Interviewer: The binder is a nanobody against the energy transducer TonB from Erythrobacter sp. EC-HK427.

Target: MASPLDTQSLATRIIGSYPSQAMRAGQEGTVGVQVTISTTGSVTRCVVTSSSGYPILDAAACDVMERHAVFAPARNRAGDPVEGLFSTSVTYALD

Starting design: EVQLVESGGGLVQPGGSLRLSCAASGYTISSYAMGWYRQAPGKGREFVAAISNSGSSIYADSVKGRFTISRDNSKNTVYLQMNSLRAEDTAVYYCAALRYSDSSKFYWGQGTQVTVSS

Here is the predicted structure of the unmutated complex.
């Protein structure tokens, strides 16, 4: 199965992903996403599986995953890289 | 629970410098990405800079070359060195923390005021 790499770098990109317009409007929520990971470990598709209720937050979560997330690809029984899926979420909250 | 406390804000003339600090308590920041946002009067909070556990950093275009984010894990503190300050840098500056996980969550400080005025 695919597993995330360089999660510290991804975390810095997630910090930068909270849209200013959403913060001004007080919009918060958790975005559930499922990403498709290529045989080289890059994200080729992102689908929102659980909406935050705000399209701007949903889009931000998928955009950050598509642009910046890197994975160890899934492997078959012979050890060859294959396309895989990975599910995660981002919680946009203001204190 | 993560608690973040900013300090180092104040009044400074254009062209001046300030160094902001963000001290974390309740655990170590070594597993967290750390960052700074700012909110100017009448505007939304906007991204300024972030730094990974390994020390790599990213910056908003408006501050590149003038601001430097750094971290000192032994002091559980992240810093923002602000040089060549301009009136448009006037804002409340907020520290942010996030650890990647299955449900990544933002943690915020209370903010520190920076005012750039002659």
């Amino acid at each position: 199965m695919a597993s995330p790499l360089d999660t510290q770098s991804l975390a810095t990109r997630i910090i930068g992903s909270y849209p200013s317009q959403a913060m001004r409007a007080g919009q918060e929520g958790t975005v559930g996403v499922q990403v498709t990971i290529s045989t080289t470990g890059s994200v080729t598709r992102c689908v929102v599986t659980s909406s935050s209720g705000y399209p701007i937050l949903d889009a931000a979560a998928c955009d950050v995953m598509e642009r910046h997330a890197v994975f160890a690809p899934a492997r078959n029984r012979a050890g060859d890289p294959v396309e895989g899926l990975f599910s995660t979420s981002v919680t946009y909250a203001l204190d | 629970e993560v608690q973040l406390v900013e300090s180092g804000g104040g009044l400074v003339q254009p062209g001046g410098s300030l160094r902001l600090s963000c001290a974390a308590s309740g655990y170590t920041i070594s597993s967290y990405a750390m960052g700074w946002y700012r909110q100017a009067p009448g505007k939304g909070r906007e991204f300024v800079a972030a730094i990974s556990n390994s020390g790599s950093s990213i910056y908003a275009d408006s501050v590149k070359g003038r601001f430097t984010i750094s971290r000192d894990n032994s002091k559980n503190t992240v810093y923002l060195q602000m040089n060549s300050l301009r009136a448009e840098d006037t804002a409340v500056y907020y520290c942010a923390a996030l650890r990647y996980s299955d449900s990544s969550k933002f943690y915020w400080g209370q903010g520190t005021q920076v005012t750039v005025s002659s």

How does it sit?

Designer: All structures and binding effects here are computed and would need experimental confirmation. Numbering is sequential along each chain. The binder's Ala33, Ala50, Leu98, Tyr100 and Phe106 cover a target helix running from Thr7 past Ile15. In CDR3, Asp102 and Ser104 pair backbone to backbone with the target strand at Ser89 and Thr91. Framework residues reach the target's Ile15, Met23 and Leu94.

Interviewer: Is S104G a neutral change for binding?

Designer: No, it's predicted to be detrimental. Gly104 only grazes the target, and the backbone bond to Thr91 passes to the binder's Ser103. Asp102 also loses its bonds to Ser89. Glycine's flexibility may unsettle the strand pairing.

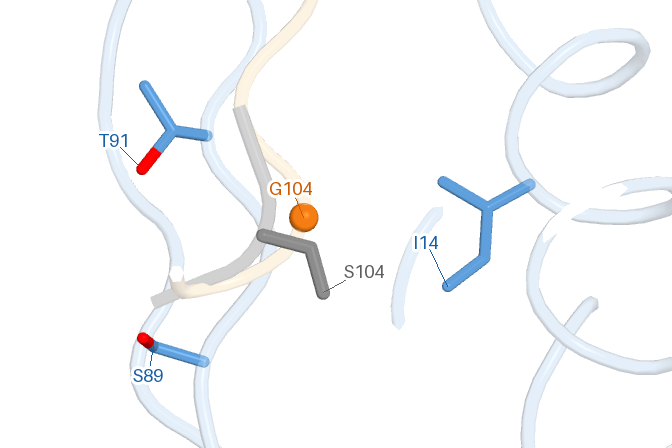
S104G beside target Ile14, Ser89 and Thr91, with the old side chain gray, the new one orange and target residues blue. Each close-up shows one of several predicted models, with close polar atoms joined by dashes; the text goes by what most predictions agree on, which may be fewer bonds.

Interviewer: Does S101A/S104T outperform the reference, still the starting design?

Designer: No, it underperforms by far in the predictions. Ala101 gives up a faint contact with target Thr88. Thr104 keeps the Thr91 pairing and bonds to Ser89's backbone, but Asp102 again lets go of Ser89. The edits' individual effects can't be separated.

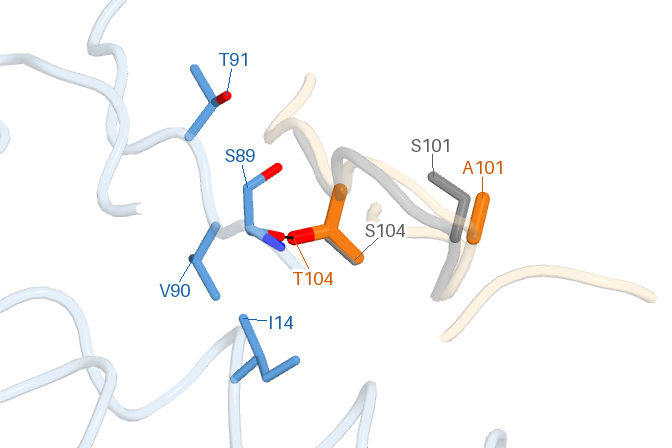
S101A/S104T with target Ile14, Ser89, Val90 and Thr91.

Interviewer: Does A33E, in CDR1, favour or disfavour binding?

Designer: It strongly disfavours predicted binding. Ala33 rests against the target's Ala11 and Thr12, whereas glutamate meets Gln8 and Ala11. Despite gains elsewhere, the binder's Ala50, Phe106 and Trp108 lose contact with Thr12, Ile14 and Met23 respectively. A longer side chain probably disturbs the close fit against the helix.

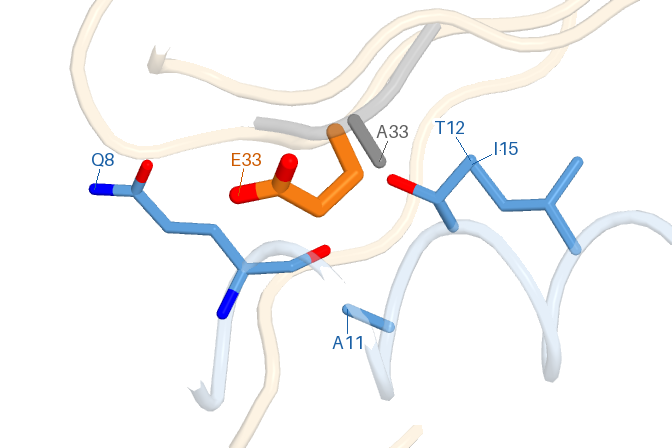
A33E with target Gln8, Ala11, Thr12 and Ile15.

Interviewer: After A33F/D102N, does the nanobody bind more or less avidly?

Designer: Much less avidly, the predictions suggest. Phe33 also trades target Thr12 for Gln8, while the binder's Ala50 and Asn53 lose helix contacts. Asn102 bonds to Thr88 instead of Ser89. Either disturbance could account for the drop.

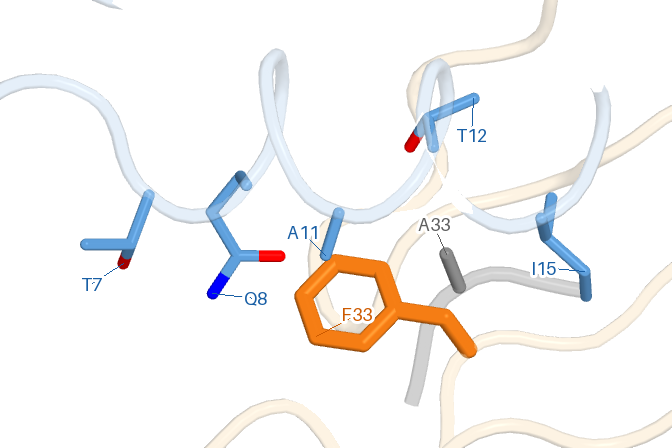
A33F with target Thr7, Gln8, Ala11, Thr12 and Ile15.

Interviewer: Is the M34A/K105R variant a weaker or stronger partner?

Designer: Stronger, as modelled, so it becomes the reference. In CDR1, Ala34 merely brushes target Ile15, as methionine does. In CDR3, Arg105 keeps lysine's positive charge and its contact with Thr91. The contacts explain neither the gain nor which edit supplies it.

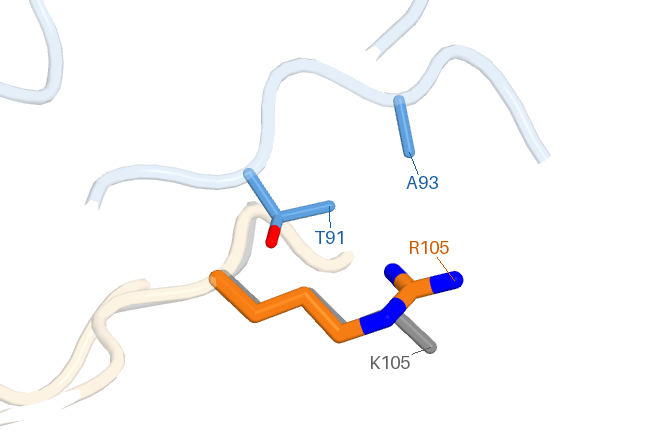
K105R with target Thr91 and Ala93.

Interviewer: Is A33M neutral?

Designer: No, it's predicted to be highly detrimental. Alanine fits against the target's Ala11 and Thr12, but with methionine the binder can't be placed reliably. Charged, aromatic and flexible nonpolar replacements all appear in poor variants, which points to size as the problem.

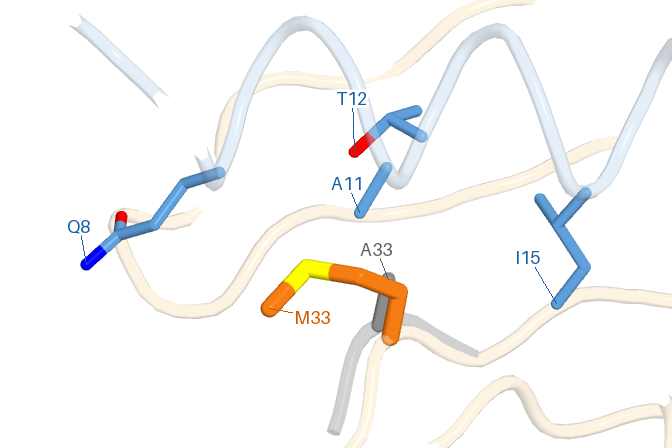
A33M with target Gln8, Ala11, Thr12 and Ile15.

Interviewer: Is it correct that A50V/D102S outperforms the reference?

Designer: Incorrect; its computed binding falls far short. Val50, in CDR2, touches target Thr12 and Ile15 just as alanine does. Ser102 keeps the backbone pairing with Ser89, but its other bond there gives way to one with Thr88. Crowding at the helix or altered bonding at the strand could be responsible.

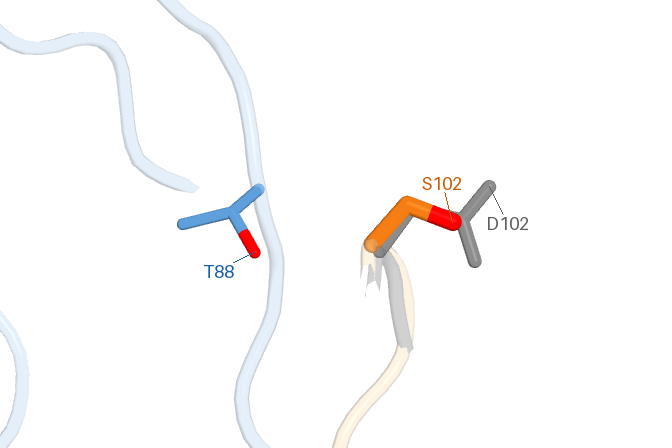
D102S with target Thr88.

Interviewer: Comment on whether L98D favours binding.

Designer: It's predicted to disfavour it heavily. Leu98, in CDR3, nestles among the target's Ala11, Ile14 and Ile15, and with aspartate no dependable arrangement emerges. Burying a charge against that nonpolar patch is probably too costly.

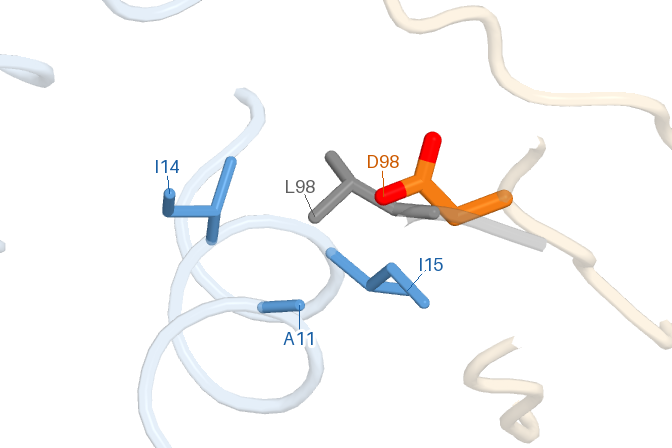
L98D with target Ala11, Ile14 and Ile15.

Interviewer: Does D102W make binding more or less avid?

Designer: Far less avid, by prediction. Trp102 bonds through its backbone to target Thr88 and abandons Ser89, while the binder's Ser101 loses its own bond to Thr88. Every replacement tried at 102 shifts toward Thr88, so aspartate may help hold the loop in position, although only this trial isolates the site.

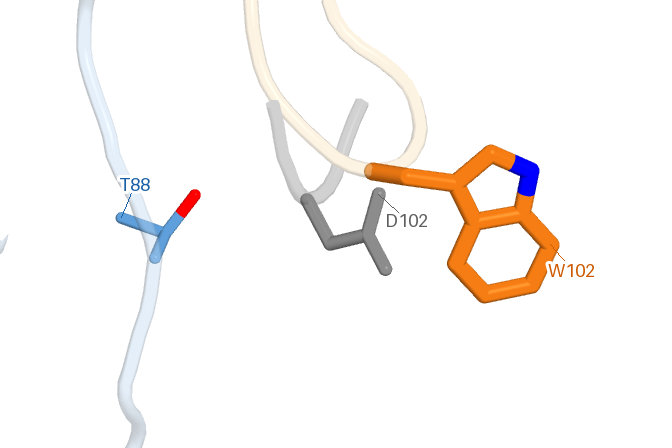
D102W with target Thr88.

Interviewer: Does Y100F give a weaker or stronger partner?

Designer: Stronger in the predictions, and it becomes the reference. Tyr100 here touches the target's Thr7, Leu10 and Ile14. Phenylalanine keeps those contacts and adds Pro4 and Phe86. Without the hydroxyl, the ring presumably settles more easily into this largely nonpolar site.

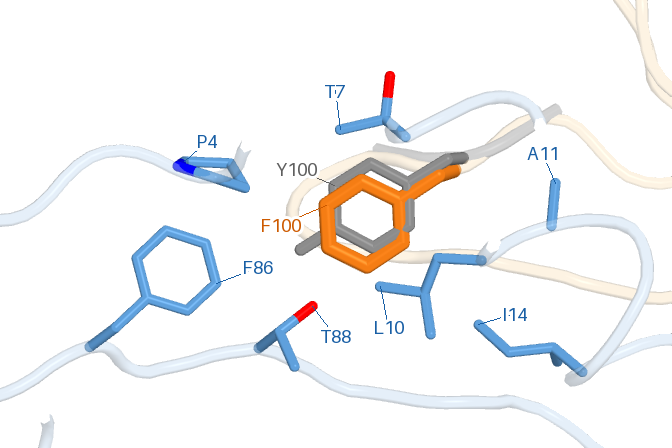
Y100F with target Pro4, Thr7, Leu10, Ala11, Ile14, Phe86 and Thr88.

Interviewer: Is I58F neutral as far as binding goes?

Designer: Yes, about neutral as computed, so the reference stays. Either side chain at this CDR2 position lies against the target's Thr12 and Arg13. There seems to be room for a ring, but it finds no new partner.

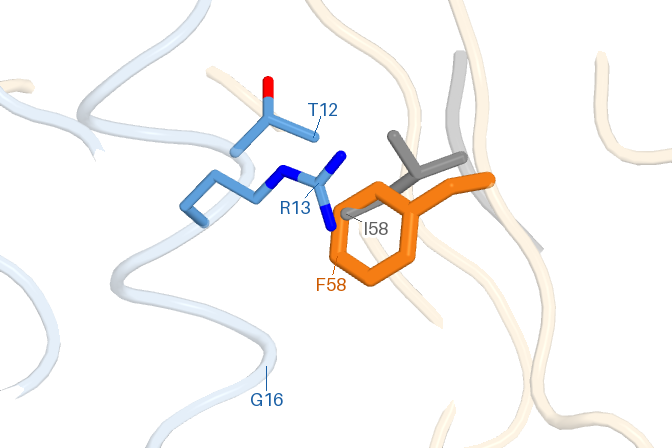
I58F with target Thr12, Arg13 and Gly16.

Interviewer: Does S54R outperform the reference?

Designer: No, predicted performance is on par, and it isn't kept. Neither serine nor arginine at this CDR2 position makes lasting contact with the target, so the added charge probably has little to act on.

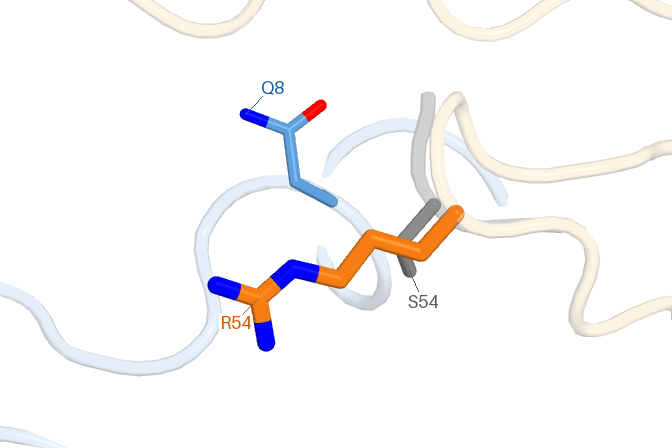
S54R with target Gln8.

Interviewer: Does S104D favour or disfavour binding?

Designer: It sharply disfavours modelled binding. In this reference, Ser104 pairs with the backbone of target Ser89 and Thr91. Aspartate only skims Thr91, and Asp102 loses its pairing with Ser89 too. A carboxylate may fit poorly against the strand, and new contacts elsewhere don't compensate.

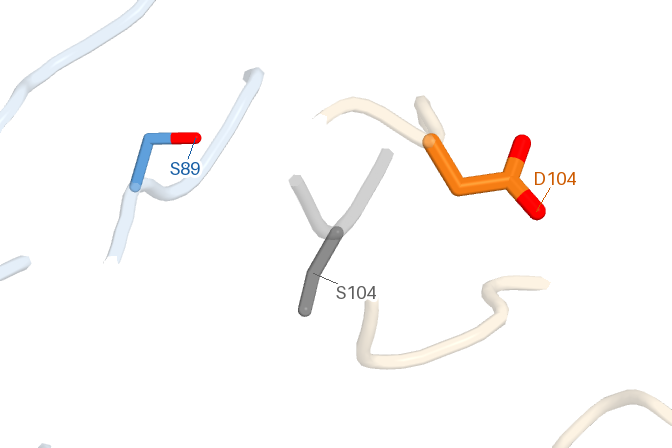
S104D with target Ser89.

Interviewer: After S104I, is binding more or less avid?

Designer: Less avid, the predictions indicate. Ile104 preserves serine's backbone pairing and adds contact with target Ile14 and Val90. However, the binder's Phe106 loses Ile14, and Asp102 drops a bond to Ser89. Every variant tried at 104 erodes that Asp102 link, suggesting serine best supports the loop's shape.

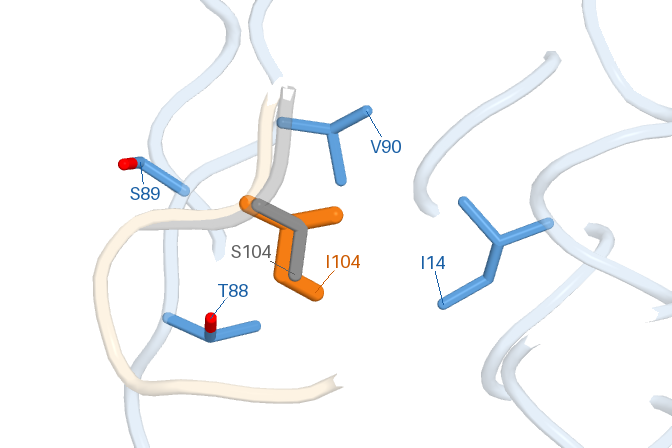
S104I with target Ile14, Thr88, Ser89 and Val90.

Interviewer: Is the S52T variant a weaker or stronger partner?

Designer: It's predicted to be stronger and becomes the reference. Thr52, in CDR2, lies against target Gln8 as serine does, and the binder's Ser31 regains the backbone bond to Gln8 seen in the starting design. The extra methyl group may steady the loops around that glutamine.

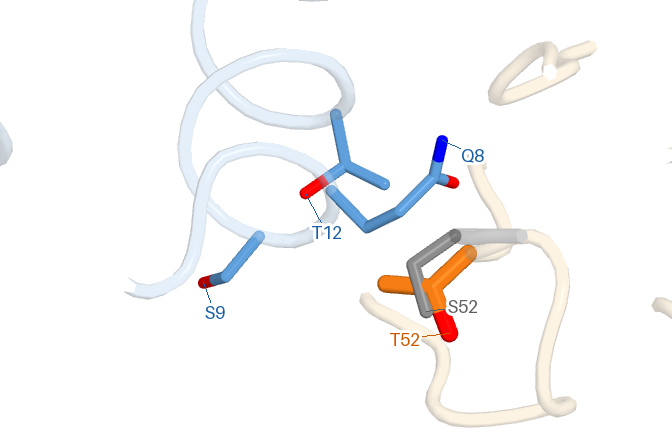
S52T with target Gln8, Ser9 and Thr12.

Interviewer: Is S31G a neutral change?

Designer: Yes, roughly neutral by prediction, so serine stays. This CDR1 residue bonds to target Gln8 through its backbone, which glycine does too.

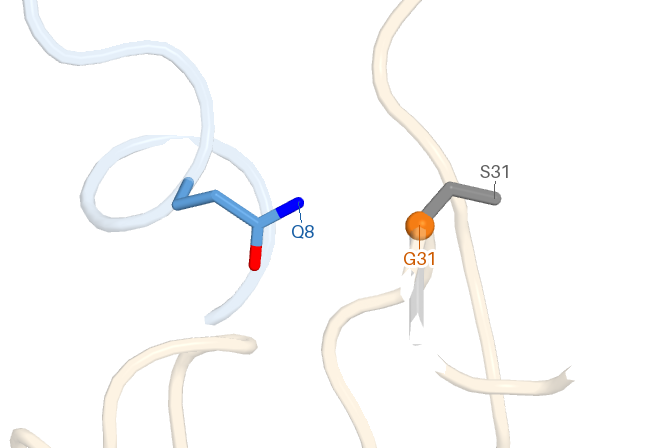
S31G with target Gln8.

Interviewer: Which design is best overall?

Designer: The one carrying M34A/S52T/Y100F/K105R. Its predicted binding is far better than the starting design's, and its interface is modelled with confidence.

Final design: EVQLVESGGGLVQPGGSLRLSCAASGYTISSYAAGWYRQAPGKGREFVAAITNSGSSIYADSVKGRFTISRDNSKNTVYLQMNSLRAEDTAVYYCAALRFSDSSRFYWGQGTQVTVSS

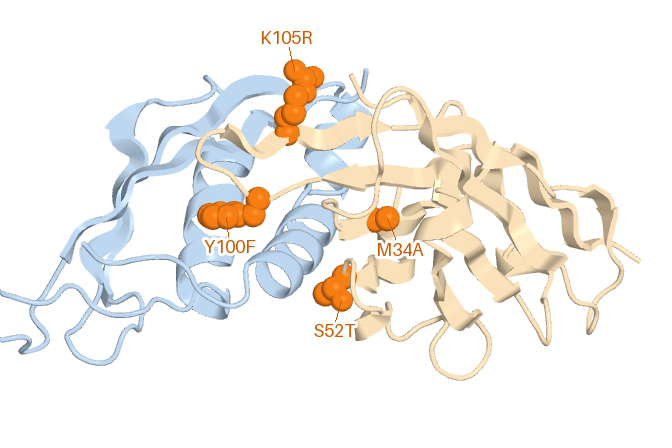
The whole final complex, with the target pale blue, the binder pale orange and side chains that differ from the start as orange spheres.

Interviewer: What does this target want from a binder?

Designer: The predictions favour a close, mostly nonpolar fit on the helix. That means small alanine at binder position 33, hydrophobic leucine at 98, phenylalanine at 100 for the site around target Leu10 and Phe86, and threonine at 52 beside Gln8. They also favour backbone pairing with the target's Ser89 and Thr91, best supported by Asp102 and Ser104.

The binder's Tyr37, Phe47, Phe106 and Trp108 provide aromatic contacts from target Ile14 to Met23, though no trial varies them. Ala34 and Arg105 help only as a tested pair, and positions 31, 54 and 58 tolerate the edits tried. The predictions argue against bulk at 33, a negative charge at 98 or 104, and edits that loosen Asp102's hold on the strand, even when they add contacts elsewhere.